How does an antibody grip a site where oily side chains, charged side chains and bare backbone lie close together? Nonpolar surface needs covering, yet any polar group buried along with it needs a partner to replace the water it loses. The target here is a bacterial DNA polymerase beta domain protein region, and the binder is an antibody Fv. All structures and binding effects described here are predicted by computation, and none is measured.

Target sequence: MKTPLALPIKIPIVKLKDFCQRNEIDKLSLFGSVLREDFTPESDVDLLVEFAKGKTPGLAIVDLQDELSQMLGREVDLRTPAELSHFFRERVLSEAVIIYAKN

Starting design: VH: QVQLLESGAVLARPGTSVKISCKASGFTVTNYIMHWVKQRPGQGLEWIGGNVSPYRSPMYDPKFQGRVTITADTSTSTVFMELSSLRSEDTAVYYCARTDLSSLAYWGQGTLVTVSS VL: DIQMTQSPSSLSASVGDRVTITCKASQDIDDYLSWYQQKPEKAPKSLIYYADQLEDGVPSRFSGSGSGTDYTLTISSLQPEDFATYYCLQTYGTPPTFGGGTKVEIK

Computed backbone of the complex, before any changes:
Amino acid sequence: MKTPLALPIKIPIVKLKDFCQRNEIDKLSLFGSVLREDFTPESDVDLLVEFAKGKTPGLAIVDLQDELSQMLGREVDLRTPAELSHFFRERVLSEAVIIYAKN
Amino acid sequence: QVQLLESGAVLARPGTSVKISCKASGFTVTNYIMHWVKQRPGQGLEWIGGNVSPYRSPMYDPKFQGRVTITADTSTSTVFMELSSLRSEDTAVYYCARTDLSSLAYWGQGTLVTVSS
Amino acid sequence: DIQMTQSPSSLSASVGDRVTITCKASQDIDDYLSWYQQKPEKAPKSLIYYADQLEDGVPSRFSGSGSGTDYTLTISSLQPEDFATYYCLQTYGTPPTFGGGTKVEIK
């Protein structure tokens, strides 16, 4: 299965933009298996989120993960850069595909 | 500022290869999907392929019959397109472009490739 | 491949005219359609994404509409700088495919 512009999932662009603006998100990116050929219809979607300075929501991030899962029609694993293993953080950041950036 | 700067015009003979570069500034090239688009003189636009990074499989339009290779050099923030076995119909301007969501929002200035017999 | 049939291939219009350009897809593309303007010897410029969303800095006289297989670019009051060739692009399927283009010329 192919998605628009070489992504294996459909990104509901207007809804995603609205979601990111409402939740003070500066950047949202895909990482993990969704970027590789081993991604399947049953795979979770790994998302990397960067919030505006001082706007990280704490426990509310679980609610954001659930809303993104409903929006994308599959389970989302939503992480901030700080939640990535320090062994892999820089590689993930350099390889993640940005799907939303504020500006 | 997002900018894409392509390499200069090329004059090539049939049967040879050309490698065009697209240097990105204002963003990290491995964080976006980079595309190549062909335009023959006086003709419309045609998608060639896209490269998501050196760590992901590139995609190509089958019309190029395996003659195209898209690569990236992360250390120089540069994407390349190599087209082999050049033919006269390969005479065209070749654009690199970056995706912004579902559109090709940023474009290079284009590289003219002329294939002369 | 998804075929994009763009019409007309060319048109002549005067400043101030309302101009309508259409693209028809060979299958439903779920609004994954964008519009581009290209002037001679220049790279294309993105005008509209996701069928009806205006790119930043694009004048409000440009608008997009449509759904499913039928999409339209409208210029409500043509200006001198709008004489150009316009292309649609579907990005629903692989390969992405452009329409054949519409050249808008001075009448």
């Amino acid at each position: 299965m192919k998605t628009p512009l070489a992504l294996p999932i459909k990104i509901p662009i207007v809804k995603l933009k609205d979601f990111c603006q409402r939740n003070e998100i500066d950047k949202l990116s895909l990482f993990g298996s969704v970027l590789r050929e081993d991604f399947t219809p049953e795979s979770d979607v790994d998302l990397l989120v960067e919030f505006a300075k001082g706007k990280t929501p704490g426990l509310a991030i679980v609610d954001l993960q659930d809303e993104l899962s409903q929006m994308l029609g599959r389970e989302v694993d939503l992480r901030t850069p700080a939640e990535l293993s320090h062994f892999f953080r820089e590689r993930v950041l350099s390889e993640a595909v940005i799907i939303y950036a504020k500006n | 500022q997002v900018q894409l700067l392509e390499s200069g015009a090329v004059l090539a003979r049939p049967g040879t290869s050309v490698k065009i570069s697209c240097k990105a500034s204002g963003f990290t090239v491995t964080n976006y999907i980079m595309h190549w688009v062909k335009q023959r003189p006086g003709q419309g636009l045609e998608w060639i392929g896209g490269n998501v990074s050196p760590y992901r499989s590139p995609m190509y339009d089958p019309k190029f019959q395996g003659r195209v290779t898209i690569t990236a050099d992360t250390s120089t923030s540069t994407v390349f397109m190599e087209l082999s076995s050049l033919r006269s119909e390969d005479t065209a301007v070749y654009y690199c472009a970056r995706t912004d969501l579902s559109s090709l929002a940023y474009w290079g200035q284009g590289t003219l490739v002329t294939v002369s017999s | 491949d998804i075929q994009m049939t763009q019409s007309p291939s060319s048109l002549s219009a005067s400043v101030g005219d309302r101009v309508t350009i259409t693209c028809k897809a060979s299958q439903d593309i779920d609004d994954y359609l964008s519009w581009y303007q290209q002037k001679p010897e220049k790279a294309p410029k993105s005008l509209i994404y996701y069928a009806d969303q205006l790119e930043d800095g694009v004048p409000s006289r440009f608008s997009g509409s449509g759904s499913g297989t039928d999409y339209t670019l409208t210029i409500s009051s043509l200006q001198p700088e709008d004489f150009a060739t316009y292309y649609c692009l579907q990005t629903y399927g692989t390969p992405p495919t452009f329409g054949g283009g519409t050249k808008v010329e001075i009448k």

Residues are numbered sequentially along each chain, without an antibody numbering scheme. Binder residues carry VH or VL, and all others belong to the target. Each design is compared with the baseline, the best design up to that point.

What does VH L101R do to a CDR-H3 leucine that rests against the target's I13 and I99?

Computed binding goes down, and the starting design remains the baseline. The complex cannot be modelled reliably, so the arginine's contacts are unknown. Two isoleucines probably offer a charged group little in return for shedding its water.

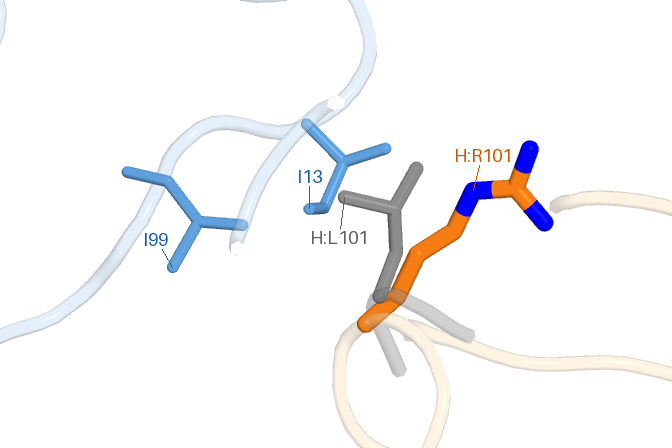
VH L101R near target I13 and I99, with the old side chain in gray, the new one in orange and target residues in blue. Only one of the repeated predictions is pictured each time, with dashes for its possible hydrogen bonds; the discussion ignores those that don't recur across predictions.

How does VH Y32K fare, replacing the CDR-H1 tyrosine that lies against I98?

It is expected to reduce affinity and is set aside. No dependable binding geometry emerges. Lysine has a hydrocarbon stem, but it is presumably a poor substitute for a broad ring over an isoleucine.

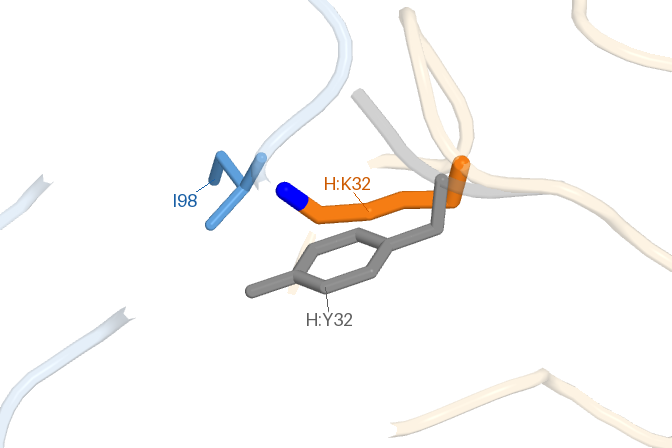
VH Y32K beside target I98, with the variant laid onto the earlier design's pose.

VH T99, in CDR-H3, only grazes L5. What follows from VH T99E?

The design scores below the baseline, and the mutation is dropped. Its placement on the target is uncertain, though a likely cost is bringing a carboxylate close to a nonpolar leucine.

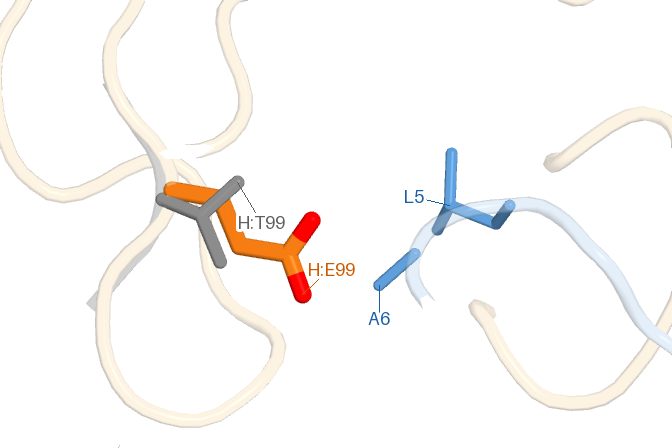
VH T99E with target L5 and A6.

VH N31, in CDR-H1, hydrogen-bonds to the backbone of L93, S94 and A96. It also touches I98 and forms a backbone-to-backbone hydrogen bond with it. What is the effect of VH N31D?

The calculation disfavors it and yields no trustworthy complex, so asparagine stays. Aspartate has nearly the same shape but lacks the amide NH2. If that group donates to the target's carbonyl oxygens, a carboxylate would replace attraction with repulsion.

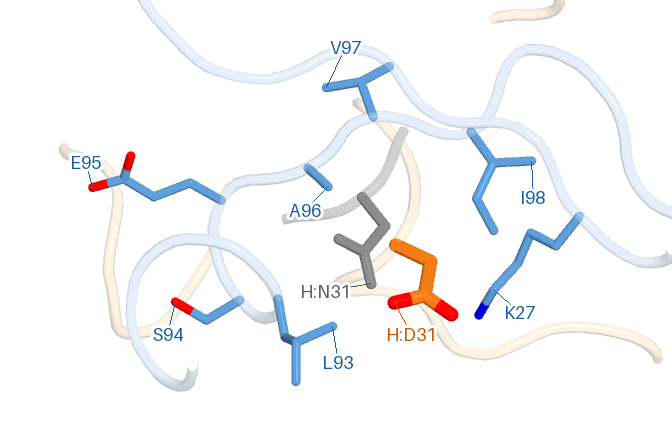
VH N31D with the target stretch from L93 to I98, and K27.

And VH N31L, at the same position among those backbone groups and I98?

This design is expected to be a weaker binder and is not kept. Its contacts cannot be read with confidence. Leucine is of similar size, but its side chain makes no hydrogen bonds and would probably leave the target backbone without partners.

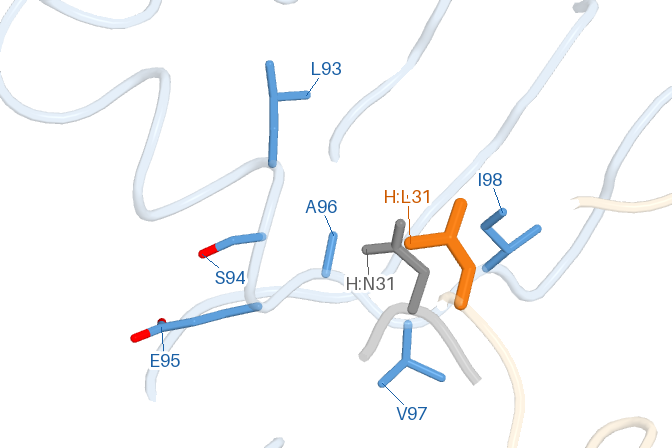
VH N31L with target residues L93 to I98.

What happens when VH S57T is paired with VL P96F? The CDR-H2 serine has no consistent target contact, and the CDR-L3 proline just brushes L5.

Computed binding goes up, and both mutations enter the baseline. VH T57 hydrogen-bonds to E37, including through its backbone, while VL F96 lies against L5 and A6. VL Y32 loses its packing with K10. The new polar bonds and the added nonpolar cover could each help, and neither mutation is tested alone.

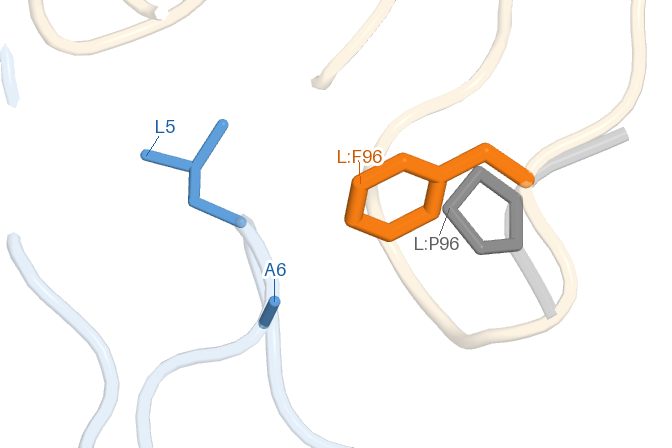
VL P96F with target L5 and A6.

VL Y92, in CDR-L3, leans on K10. How does the interface respond to VL Y92D?

The design scores far above the baseline and replaces it. The aspartate makes only glancing contact with K2, T3, P4 and K10. Elsewhere, VH V52 gains packing with A6 and VH R56 with E37, while VL Y32 loses it with I13. These small shifts do not clearly explain so large a gain, but a negative charge near two lysines plausibly contributes.

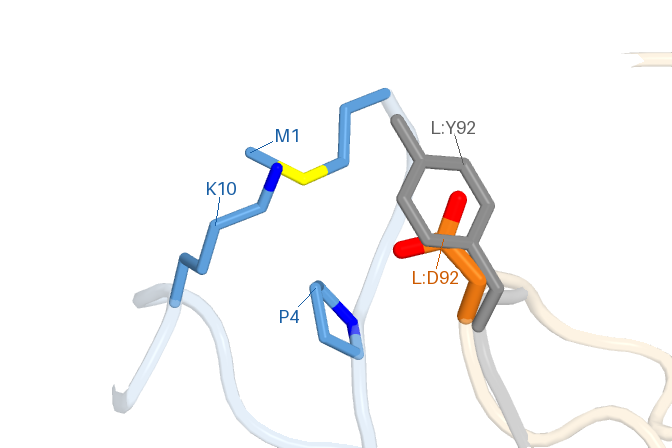
VL Y92D with target M1, P4 and K10.

What about VH N31S with VH L101F, changing both the asparagine that bonds to the L93 to I98 stretch and the leucine on I13?

The pair is strongly disfavored by the calculation and is discarded. No reliable arrangement is found. Serine may be too short to reproduce the amide's bonds, and phenylalanine may fit the leucine's space badly, but their effects cannot be separated.

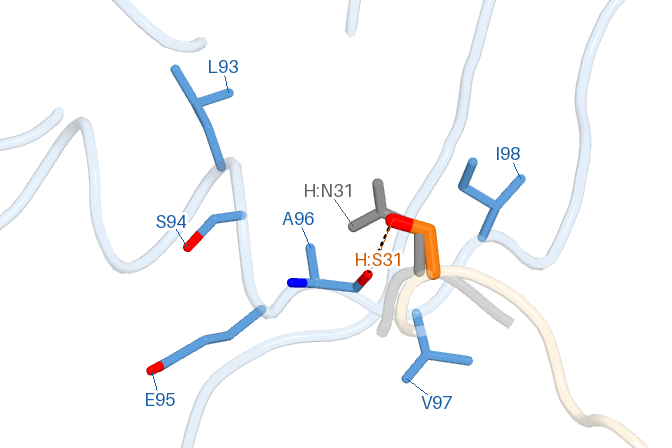
VH N31S with target residues L93 to I98.

VH S102 lightly touches I13, and VL D92 skims K2, T3, P4 and K10. What comes of VH S102D together with VL D92P?

Computed binding goes down sharply, leaving the baseline as it is. VH D102 presses on I13, and VL P92 only brushes K2 and T3. VL Y32 regains I13, but VH V52 loses A6, VH R56 loses its packing with E37, and VH S53 loses a hydrogen bond to the L35 backbone. Removing an acid near lysines and placing one against an isoleucine could both be costly.

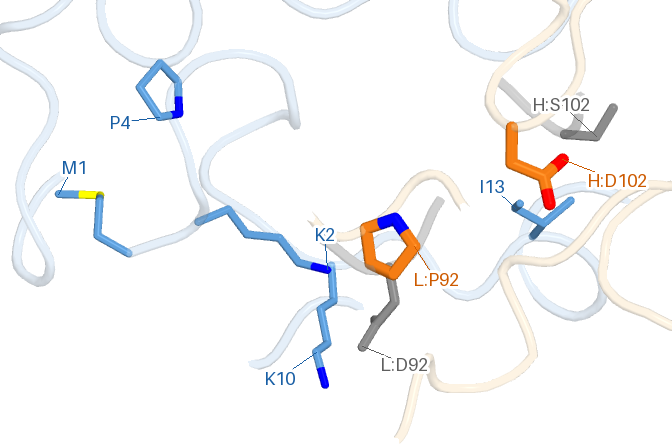
VL D92P and VH S102D with target M1, K2, P4, K10 and I13.

How does VH R56N with VL Q53W compare? The CDR-H2 arginine lies along L35, R36 and E37, and the CDR-L2 glutamine meets V14.

This design is expected to be a much weaker binder, and neither mutation is retained. VL W53 still meets V14, but VH N56 makes no lasting contact. Hydrogen bonds also disappear from VH S53 to L35, from VH Y55 to E95 and from the VH T57 backbone to E37. The pattern suggests that the long arginine helps seat CDR-H2, although the tryptophan may share responsibility.

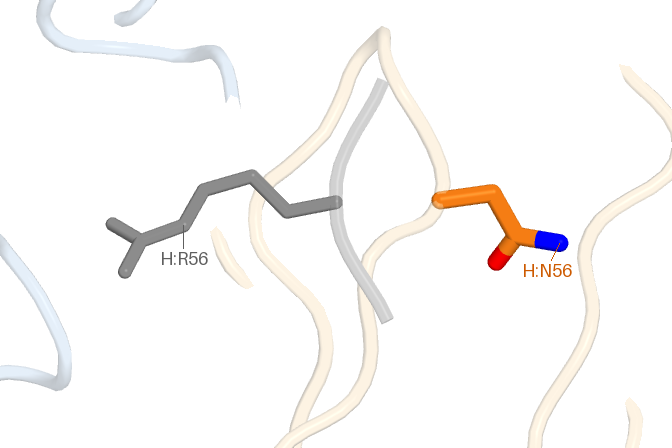
VH R56N, with the old binder laid onto the new pose and no target residue close enough to be drawn.

What does VH Y32T make of the position where tyrosine covers I98?

It scores far below the baseline, so tyrosine remains. The model gives no credible placement. Since uncharged threonine also loses, the earlier result with lysine probably reflects the missing ring and not charge alone.

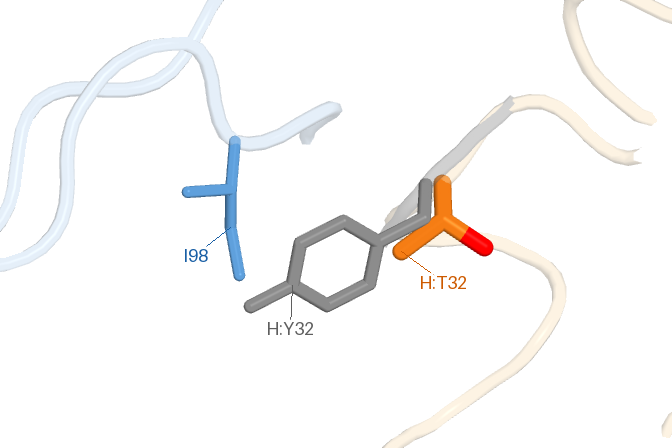
VH Y32T beside target I98.

And what if VH Y32Q, again at the I98 contact, comes with VL G93S, at a CDR-L3 glycine that grazes K2 and T3?

The combination is expected to reduce affinity greatly and is left behind. The bound structure is too uncertain to interpret. Loss of the tyrosine ring fits the other substitutions there, but serine might also restrict a loop that relies on glycine's flexibility.

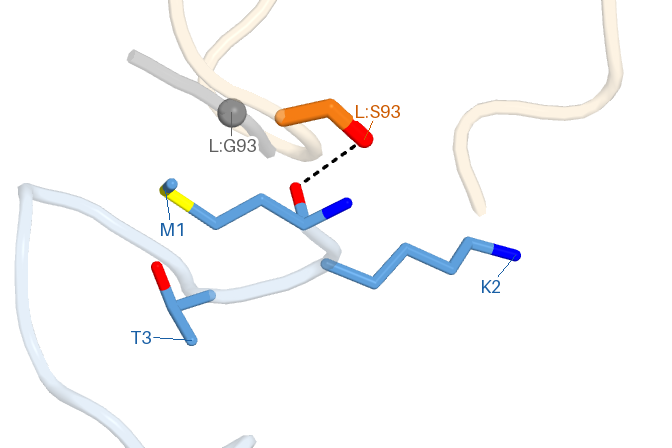
VL G93S with target M1, K2 and T3.

In the present baseline, VH T99 has no stable target contact, and VL T91 shares a backbone-to-backbone hydrogen bond with L5. What do VH T99L and VL T91F do together?

Computed binding goes up substantially, and this becomes the baseline. Both new side chains pack against L5, and the backbone bond survives. VH I33 gains contact with A6, while VL T94 gives up A6 and forms a backbone-to-backbone bond with M1. Enclosing L5 in nonpolar groups is the likely benefit, consistent with the poor result for glutamate at VH 99, though the credit belongs to the pair.

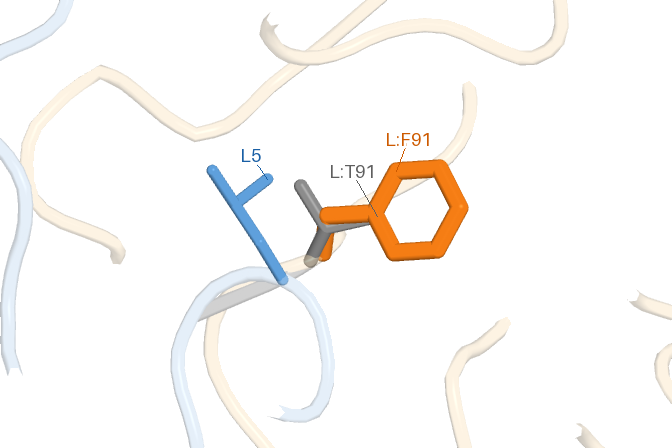
VL T91F beside target L5.

VH T28 sits at the fringe of S94, and VL D56 hydrogen-bonds to N103. Where do VH T28V and VL D56I leave the design?

It scores about level with the baseline, which is retained. VH V28 still only skims S94, VL I56 makes no regular contact, and VH M59 loses its packing with T3. The bond to N103, at the target's very end, may be worth little, unless the valine offsets its loss.

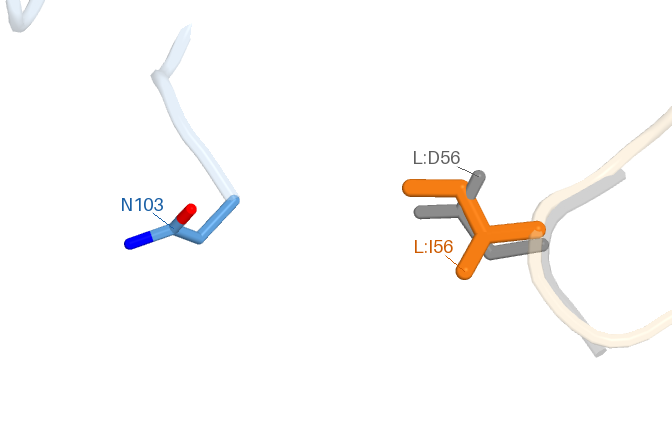
VL D56I with target N103.

What does VH N31T do in place of the asparagine that meets I98 and bonds to the L93, S94 and A96 backbone?

It is expected to reduce affinity and is not adopted. Threonine keeps both the packing and the backbone bond with I98, but the bonds to L93, S94 and A96 vanish, as does the VH I33 contact with A6. Together with the other replacements here, this points to the asparagine amide as the feature that matters.

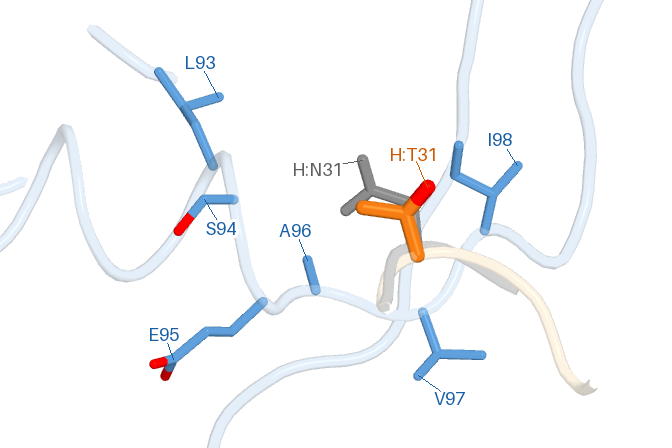
VH N31T with target residues L93 to I98.

Which design comes out best overall?

It is the one carrying VH S57T and T99L with VL T91F, Y92D and P96F. It is predicted to bind far better than the start, and its interface is modelled with confidence. In this complex, VL D92 forms a salt bridge with K2 and a backbone-to-backbone bond with T3.

Final design: VH: QVQLLESGAVLARPGTSVKISCKASGFTVTNYIMHWVKQRPGQGLEWIGGNVSPYRTPMYDPKFQGRVTITADTSTSTVFMELSSLRSEDTAVYYCARLDLSSLAYWGQGTLVTVSS VL: DIQMTQSPSSLSASVGDRVTITCKASQDIDDYLSWYQQKPEKAPKSLIYYADQLEDGVPSRFSGSGSGTDYTLTISSLQPEDFATYYCLQFDGTPFTFGGGTKVEIK

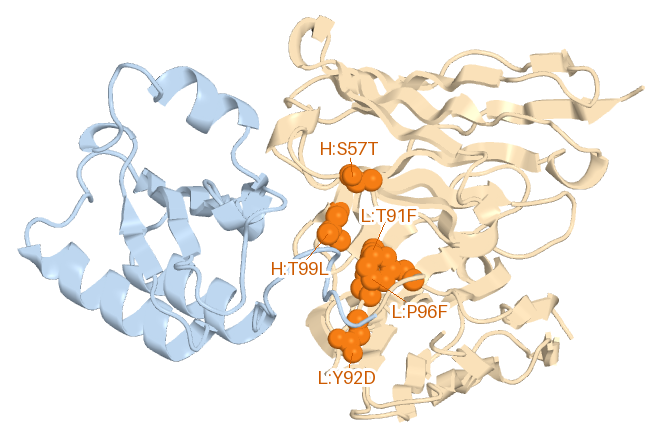
The whole final complex, with the target in pale blue, the binder in pale orange and side chains that differ from the start as orange spheres.

So what does this target want from a binder?

The predictions favor nonpolar cover for L5 and A6, supplied by VH L99, VL F91 and VL F96, along with leucine at VH 101 against I13 and tyrosine at VH 32 over I98. For the exposed backbone of L93, S94 and A96, they favor asparagine at VH 31 over every alternative tried. Near K2 and K10 they favor aspartate at VL 92. The best design also keeps VH R56 and VH T57 along L35 to E37, though each is tested only in a paired change.

The calculations argue against placing charges next to L5 or I13, giving up the VH Y32 ring, or replacing the VH N31 amide, even with a side chain of almost the same shape.